# A minibinder against a DjlA-type co-chaperone domain

The target was the N-terminal domain of a DjlA-type co-chaperone protein from Cytophagales. The site lay mainly along its C-terminal helix, where hydrophobic and charged side chains alternate, and extended onto a neighbouring loop. The binder had 91 residues.

Target sequence: MEEKKLTHTYFTNLYLVAMADGKVVEEEQVLLQEVANKMGISDEEIEAIKSRTNEMDFQVPADKKGRLEHLEALIEVMMIDGEIHDKEYQLCLNYADRSGCDQLALDMLIEKVAENKQ

Starting binder: MSEEEFERILSEARRYASSLGSKFEEYFPGPSARSEILVSLAMNPNISDELLREIIPFFKSKYQKRALEYLIKNREYYVREFRRFLGLEEQ

The two are predicted to dock like this:
Amino acid sequence: MEEKKLTHTYFTNLYLVAMADGKVVEEEQVLLQEVANKMGISDEEIEAIKSRTNEMDFQVPADKKGRLEHLEALIEVMMIDGEIHDKEYQLCLNYADRSGCDQLALDMLIEKVAENKQ
Amino acid sequence: MSEEEFERILSEARRYASSLGSKFEEYFPGPSARSEILVSLAMNPNISDELLREIIPFFKSKYQKRALEYLIKNREYYVREFRRFLGLEEQ
């Protein structure tokens, strides 16, 4: 699987999670831009994703193991600087919930990633 | 609590998890050693909620503390679900 396509899938999913109530408030827009920068997603790619969100579905692996690996890879990107900040954590929590993974699974994966980056 | 008492509690948690063999890893796939100890502590029926709260300060990682605090808050649910997985309770 190409890294670039997987990165776009993560960001698309994050955008869909942020739009859960039908809109992306200013705080979430700023956060998503910061996350996009971490992921190396260009402004043109962001706008393309935004223009098509009504036609896109939340995409994660069908099996539990795959969803956990998918979530771990997202966390590795979110924690590229060694930390996950409160706003990013909340976004990841909503992402995990949408993936059928609970907060325990998320917290365990964050600890695993944090340990690996030290 | 002393550091010796803390290490004894960790050792008991590891022993409990080991006694469950592959079922522990099967239910909690992919944990790191640092996260596995937290689950081992929380799932151990011989360790009280009070004791779990007393050991939180011994962990240096804020992410370990966060995970353990979440486990303690939701312990009844996670213990019950884990016991169902082990075949020790009916739904």

All structures and binding effects described here came from computation, not experiment. Each mutant was made from, and compared with, the best design at that point, called the parent sequence.

## The face of binder helix 5

Y63K replaced a tyrosine that packed against target Met79, Ile84, Ile110, Glu111 and Ala114 and hydrogen-bonded to the Ile84 backbone. This mutant was predicted to bind far worse, and no reliable docking emerged. Lysine probably could not substitute for a broad ring in this largely hydrophobic patch.

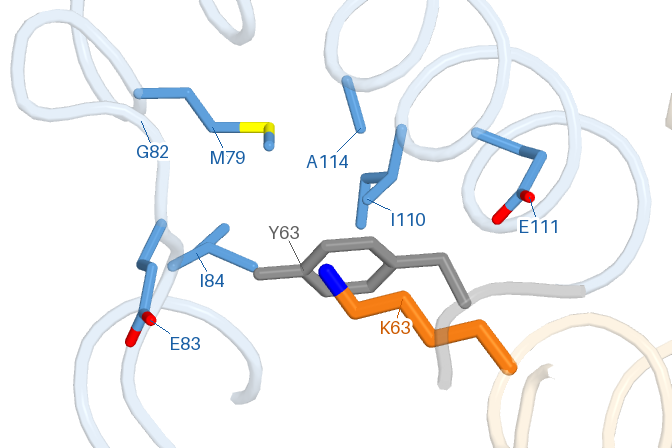
Y63K near target Met79, Ile84 and Ile110, with the old side chain gray, the new one orange and target residues blue. In every panel, a dashed line is a polar contact in that particular model; only those that persist from model to model count as bonds in the text.

R66M/A67Y changed an arginine resting on target Tyr89 and an alanine that grazed target Asp107. For this binder, the pair severely hindered predicted binding, leaving the complex uncertain. Either losing the arginine or accommodating a rigid ring at 67 could have been responsible.

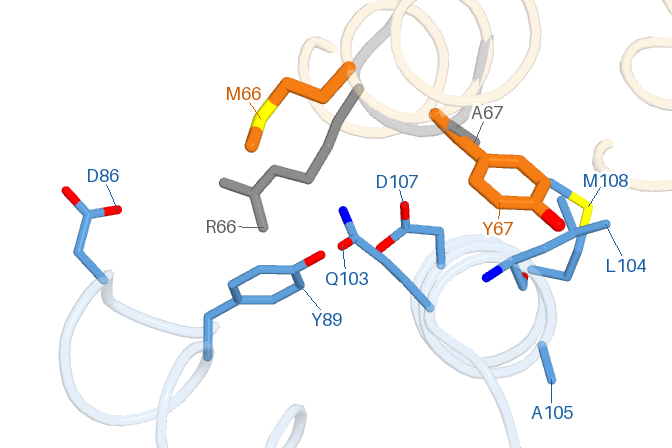
R66M/A67Y overlaid on the parent pose, near target Tyr89, Leu104 and Asp107.

P29A/L71R combined a loop proline that had no persistent target contact with a leucine that lay against target Leu104. The computed verdict was strongly detrimental, with no dependable binding mode. A charge facing Leu104 was a plausible cause, though removing the proline might also have unsettled the loop.

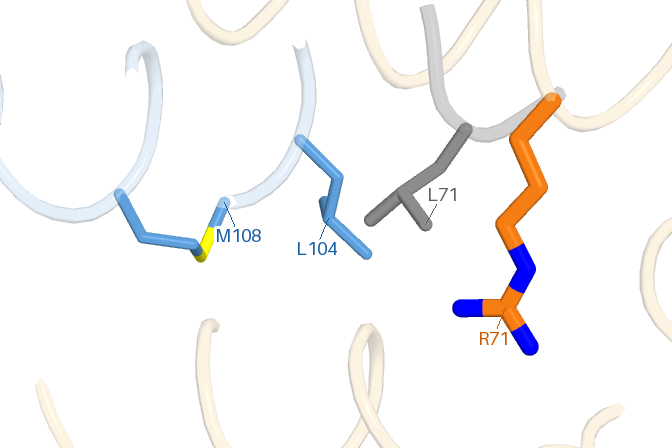
L71R overlaid on the parent pose, beside target Leu104 and Met108.

L38A/Y78V altered a leucine without lasting target contact and a tyrosine that hydrogen-bonded to target Asp102 and packed on Leu104. The mutant was expected to bind much more weakly, and its placement was unresolved. Valine could not supply that hydrogen bond, while alanine at 38 may have weakened the binder's own packing.

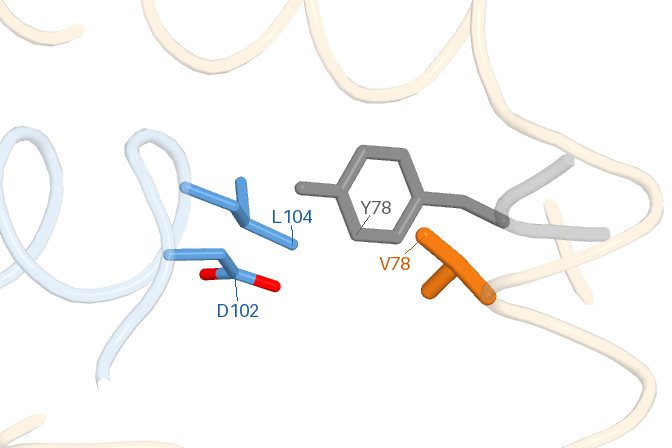
Y78V beside target Asp102 and Leu104.

## Around target Met108 and Glu111

V39A trimmed a helix 3 valine that packed against target Met108. On its own, this hindered predicted binding. Ala39 only brushed Met108, and although binder Pro29 gained contact with target Leu68, the salt bridge from binder Arg34 to target Glu111 disappeared. The valine's two extra methyl groups seemed to help seat the helix.

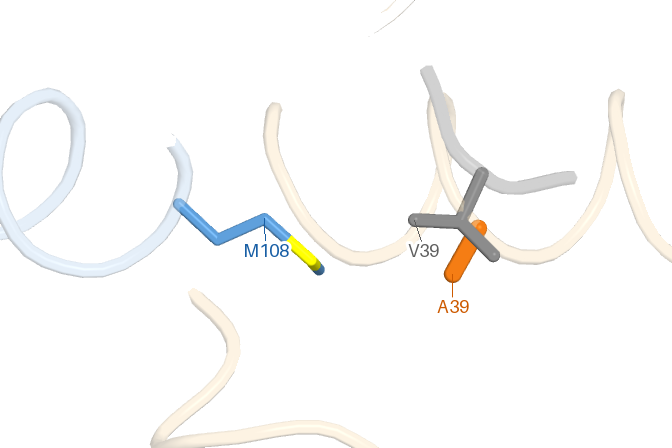
V39A beside target Met108.

R34Y/Y78L replaced that arginine, which lay against target Glu111 and Glu115, along with the tyrosine touching target Asp102 and Leu104. The modelled effect was heavily detrimental, and no credible complex formed. Two polar interactions were at stake, so neither replacement could be blamed alone.

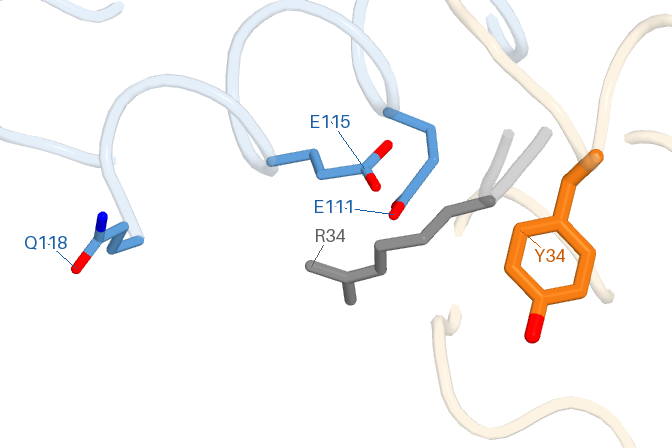
R34Y near target Glu111 and Glu115.

Q64N shortened a glutamine that packed on target Glu111 and also made a backbone hydrogen bond with it. The mutant was predicted to bind worse, with an uncertain orientation. A backbone bond does not need a particular side chain, so asparagine's poorer fit in helices may have been the problem.

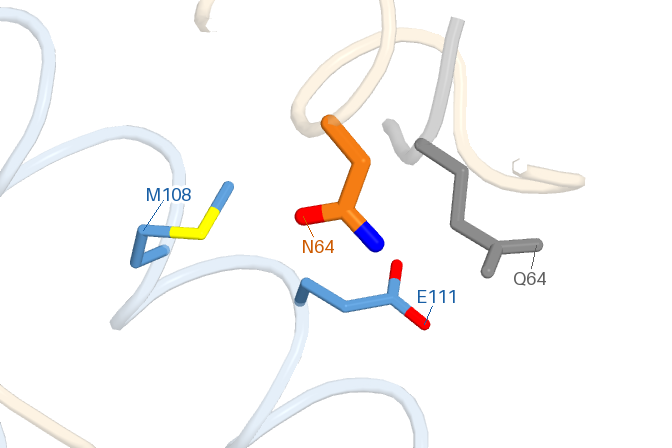
Q64N near target Met108 and Glu111.

Q64F/Y78R put a ring in place of the same glutamine at target Glu111, and a charge in place of the tyrosine at target Asp102 and Leu104. Together they greatly hindered predicted binding. Arginine might in principle have paired with Asp102, but without a trustworthy pose neither that nor the ring's fit could be judged.

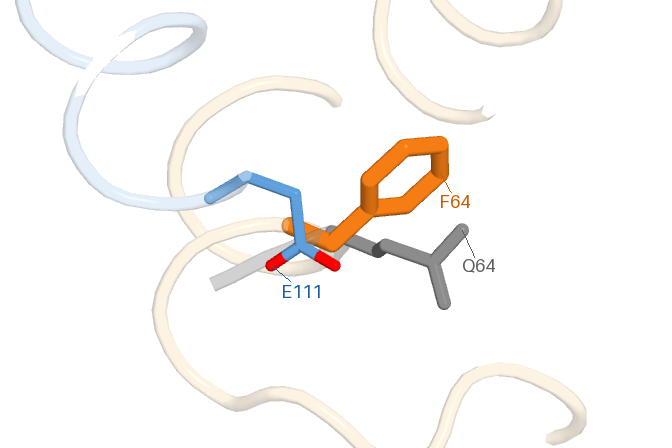
Q64F beside target Glu111.

S61E changed a loop serine that hydrogen-bonded to target Glu111. The calculation rated it strongly detrimental and gave no settled arrangement. It had swapped a hydrogen-bond donor for a carboxylate beside another carboxylate, making repulsion the likely reason.

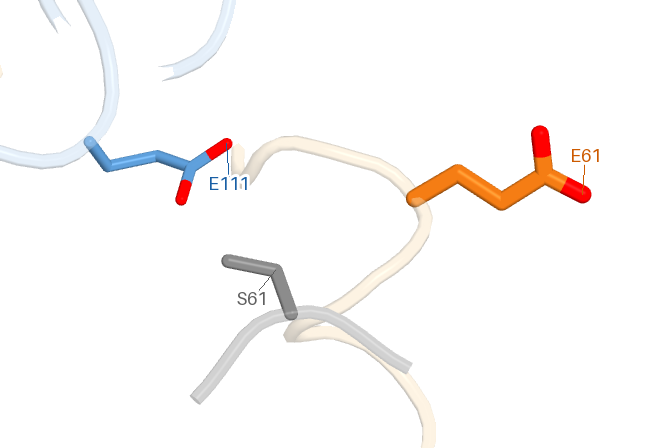
S61E overlaid on the parent pose, beside target Glu111.

## The loop before binder helix 3 and its neighbours

F24I/G30M changed a helix 2 phenylalanine and a loop glycine, neither in steady contact with the target. This mutant was predicted to bind better and became the parent sequence. Neither new residue made steady contact either, while binder Ser32 left target Lys112 and binder Tyr63 lost its hold on target Ile84. The contacts did not explain the gain; altered internal packing or a less flexible loop were possibilities.

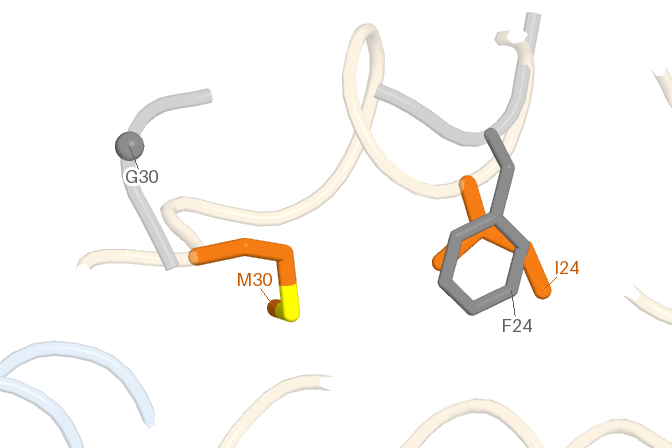
F24I/G30M with the old binder overlaid on the new pose and no target residue near enough to draw.

F28Y/R66D changed a phenylalanine that now packed on target Leu104 and the arginine lying against target Tyr89 and Asp107. The pair badly hindered computed binding, and the docking became unreliable. Aspartate could have been repelled by Asp107, or the added hydroxyl could have been awkward beside Leu104.

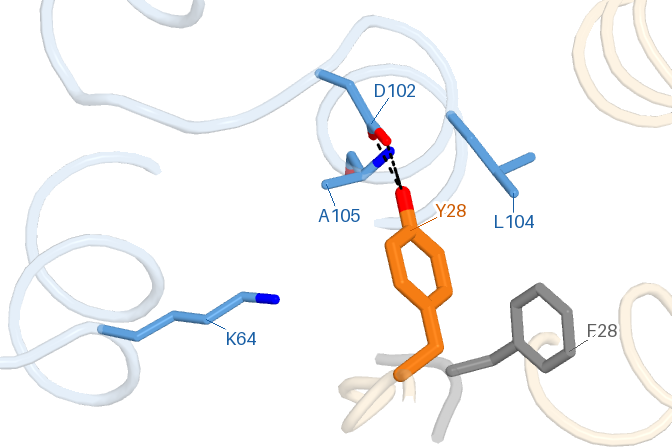
F28Y near target Asp102, Leu104 and Ala105.

R34H changed only the arginine that touched target Glu115 and salt-bridged to Glu111. The predicted effect was highly detrimental, with no convincing pose. Histidine is shorter and mostly neutral, suggesting that these glutamates called for both reach and positive charge, which the earlier tyrosine also could not combine.

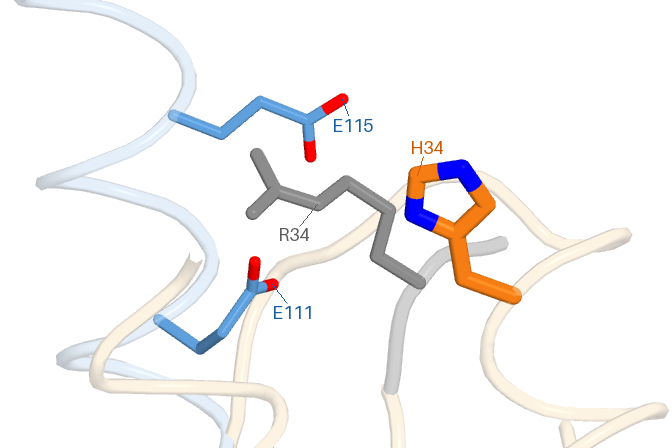
R34H overlaid on the parent pose, near target Glu111 and Glu115.

A67M lengthened an alanine that just skimmed target Asp107 and Met108. The mutant was expected to bind better and was carried forward. Met67 packed against target Leu104, Asp107, Met108 and Glu111. Binder Phe28 and Pro29 reached target Met108, and Met30 reached Leu68, although binder Pro31 lost its packing on Met108 and Lys112, and Tyr63 its packing on Glu111. A flexible hydrophobic chain apparently filled space that alanine had left open, perhaps adapting as the earlier tyrosine could not.

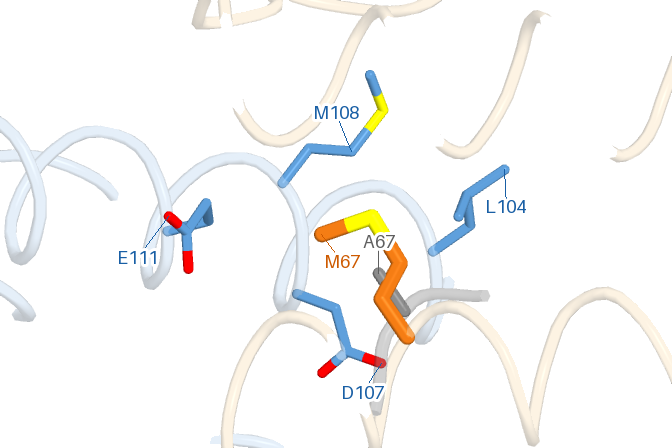
A67M among target Leu104, Asp107, Met108 and Glu111.

P31A/Q64L replaced two residues by then only lightly touching the target, the proline at Met108 and the glutamine at Glu111. The combination helped predicted binding and became the parent sequence. Ala31 packed on Met108 and Leu64 on Glu111. Binder Met30 added target Ala105 and Met108, and binder Ser32 hydrogen-bonded to Glu111, while binder Phe28 and Pro29 gave up some contacts. The loop may have settled closer without the proline, and leucine suits a helix, but their contributions could not be separated.

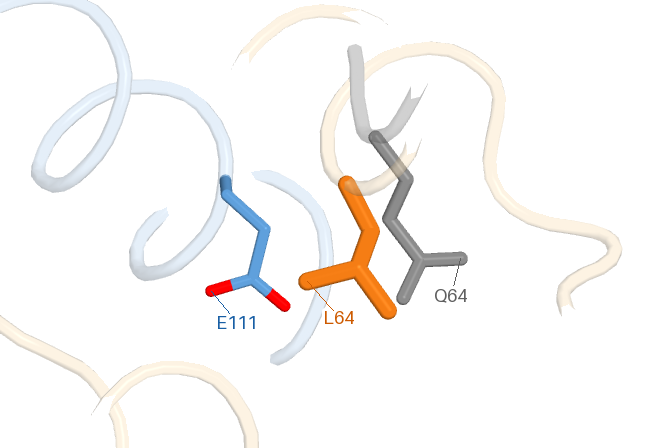
Q64L beside target Glu111.

## The flanks at target Leu68 and Glu83

P29L replaced a proline at the margin of contact with target Leu68. The computed verdict was detrimental. Leu29 did pack on Leu68, binder Ser61 and the Leu64 backbone gained hydrogen bonds to target Glu111, and binder Arg66 formed a salt bridge with target Asp86. However, binder Ser32 and Ser35 lost their bonds to Glu111, and Tyr63 its bond to target Glu83. The proline may have been more useful for shaping the loop than leucine was for packing.

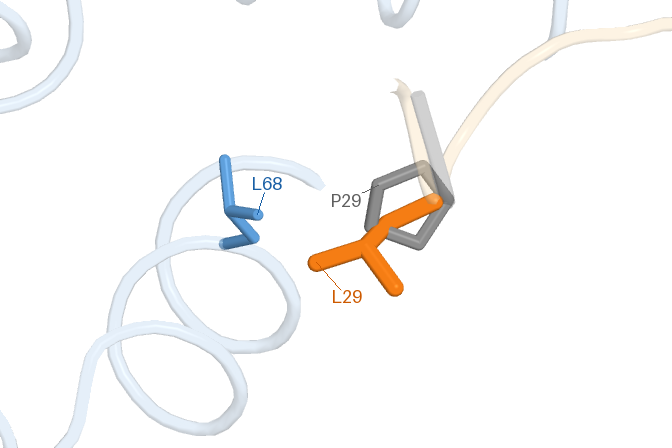
P29L beside target Leu68.

K62H/Y63K changed a lysine salt-bridged to target Glu83 and the tyrosine that again spanned target Met79, Ile84, Ile110, Glu111 and Ala114, hydrogen-bonding to Glu83 and the Ile84 backbone. This mutant was predicted to bind far worse. His62 made no lasting contact, and Lys63 only grazed Ile110 and Glu111. Contacts shifted elsewhere too, with binder Arg66 leaving target Tyr89. Given the earlier result for Y63K alone, losing the ring probably accounted for much of the drop.

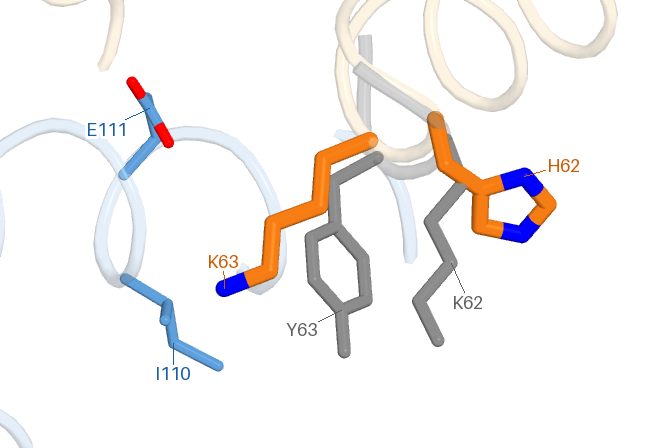
K62H/Y63K with the old binder overlaid on the new pose, near target Ile110 and Glu111.

## What the target favored

The best design carried F24I/G30M/P31A/Q64L/A67M. It was predicted to bind far better than the starting binder, with a confidently modelled interface.

Final binder: MSEEEFERILSEARRYASSLGSKIEEYFPMASARSEILVSLAMNPNISDELLREIIPFFKSKYLKRMLEYLIKNREYYVREFRRFLGLEEQ

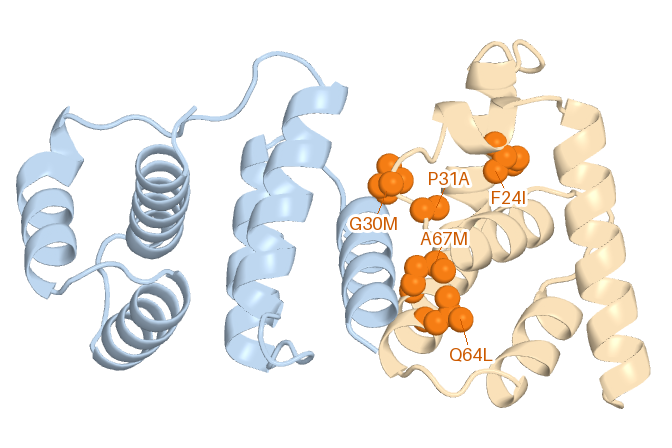
The final complex, with the target pale blue, the binder pale orange and side chains that differ from the start as orange spheres.

The predictions favored hydrophobic cover over target Leu104 and Met108. Binder Met67 bridged both, with Val39, Phe28, Met30 and Ala31 around Met108, and Tyr70, Leu71 and Tyr78 on Leu104. The clearest single-replacement evidence supported a long, flexible hydrophobe at 67, something larger than alanine at 39, and tyrosine at 63 in the patch around target Met79, Ile84 and Ile110.

Around this core, the models favored positive charges and hydrogen-bond donors facing the target's acids: binder Arg34 at Glu111 and Glu115, serines near Glu111, Lys62 at Glu83 and Tyr78 at Asp102. Support for Lys62, Arg66, Leu71 and Tyr78, and for the retained Ile24, Met30, Ala31 and Leu64, came only from paired replacements and modelled contacts.

The predictions argued against an acid at binder position 61, lysine at 63, asparagine at 64, giving up the arginine at 34, and trading Pro29 for leucine, even though that added a hydrophobic contact.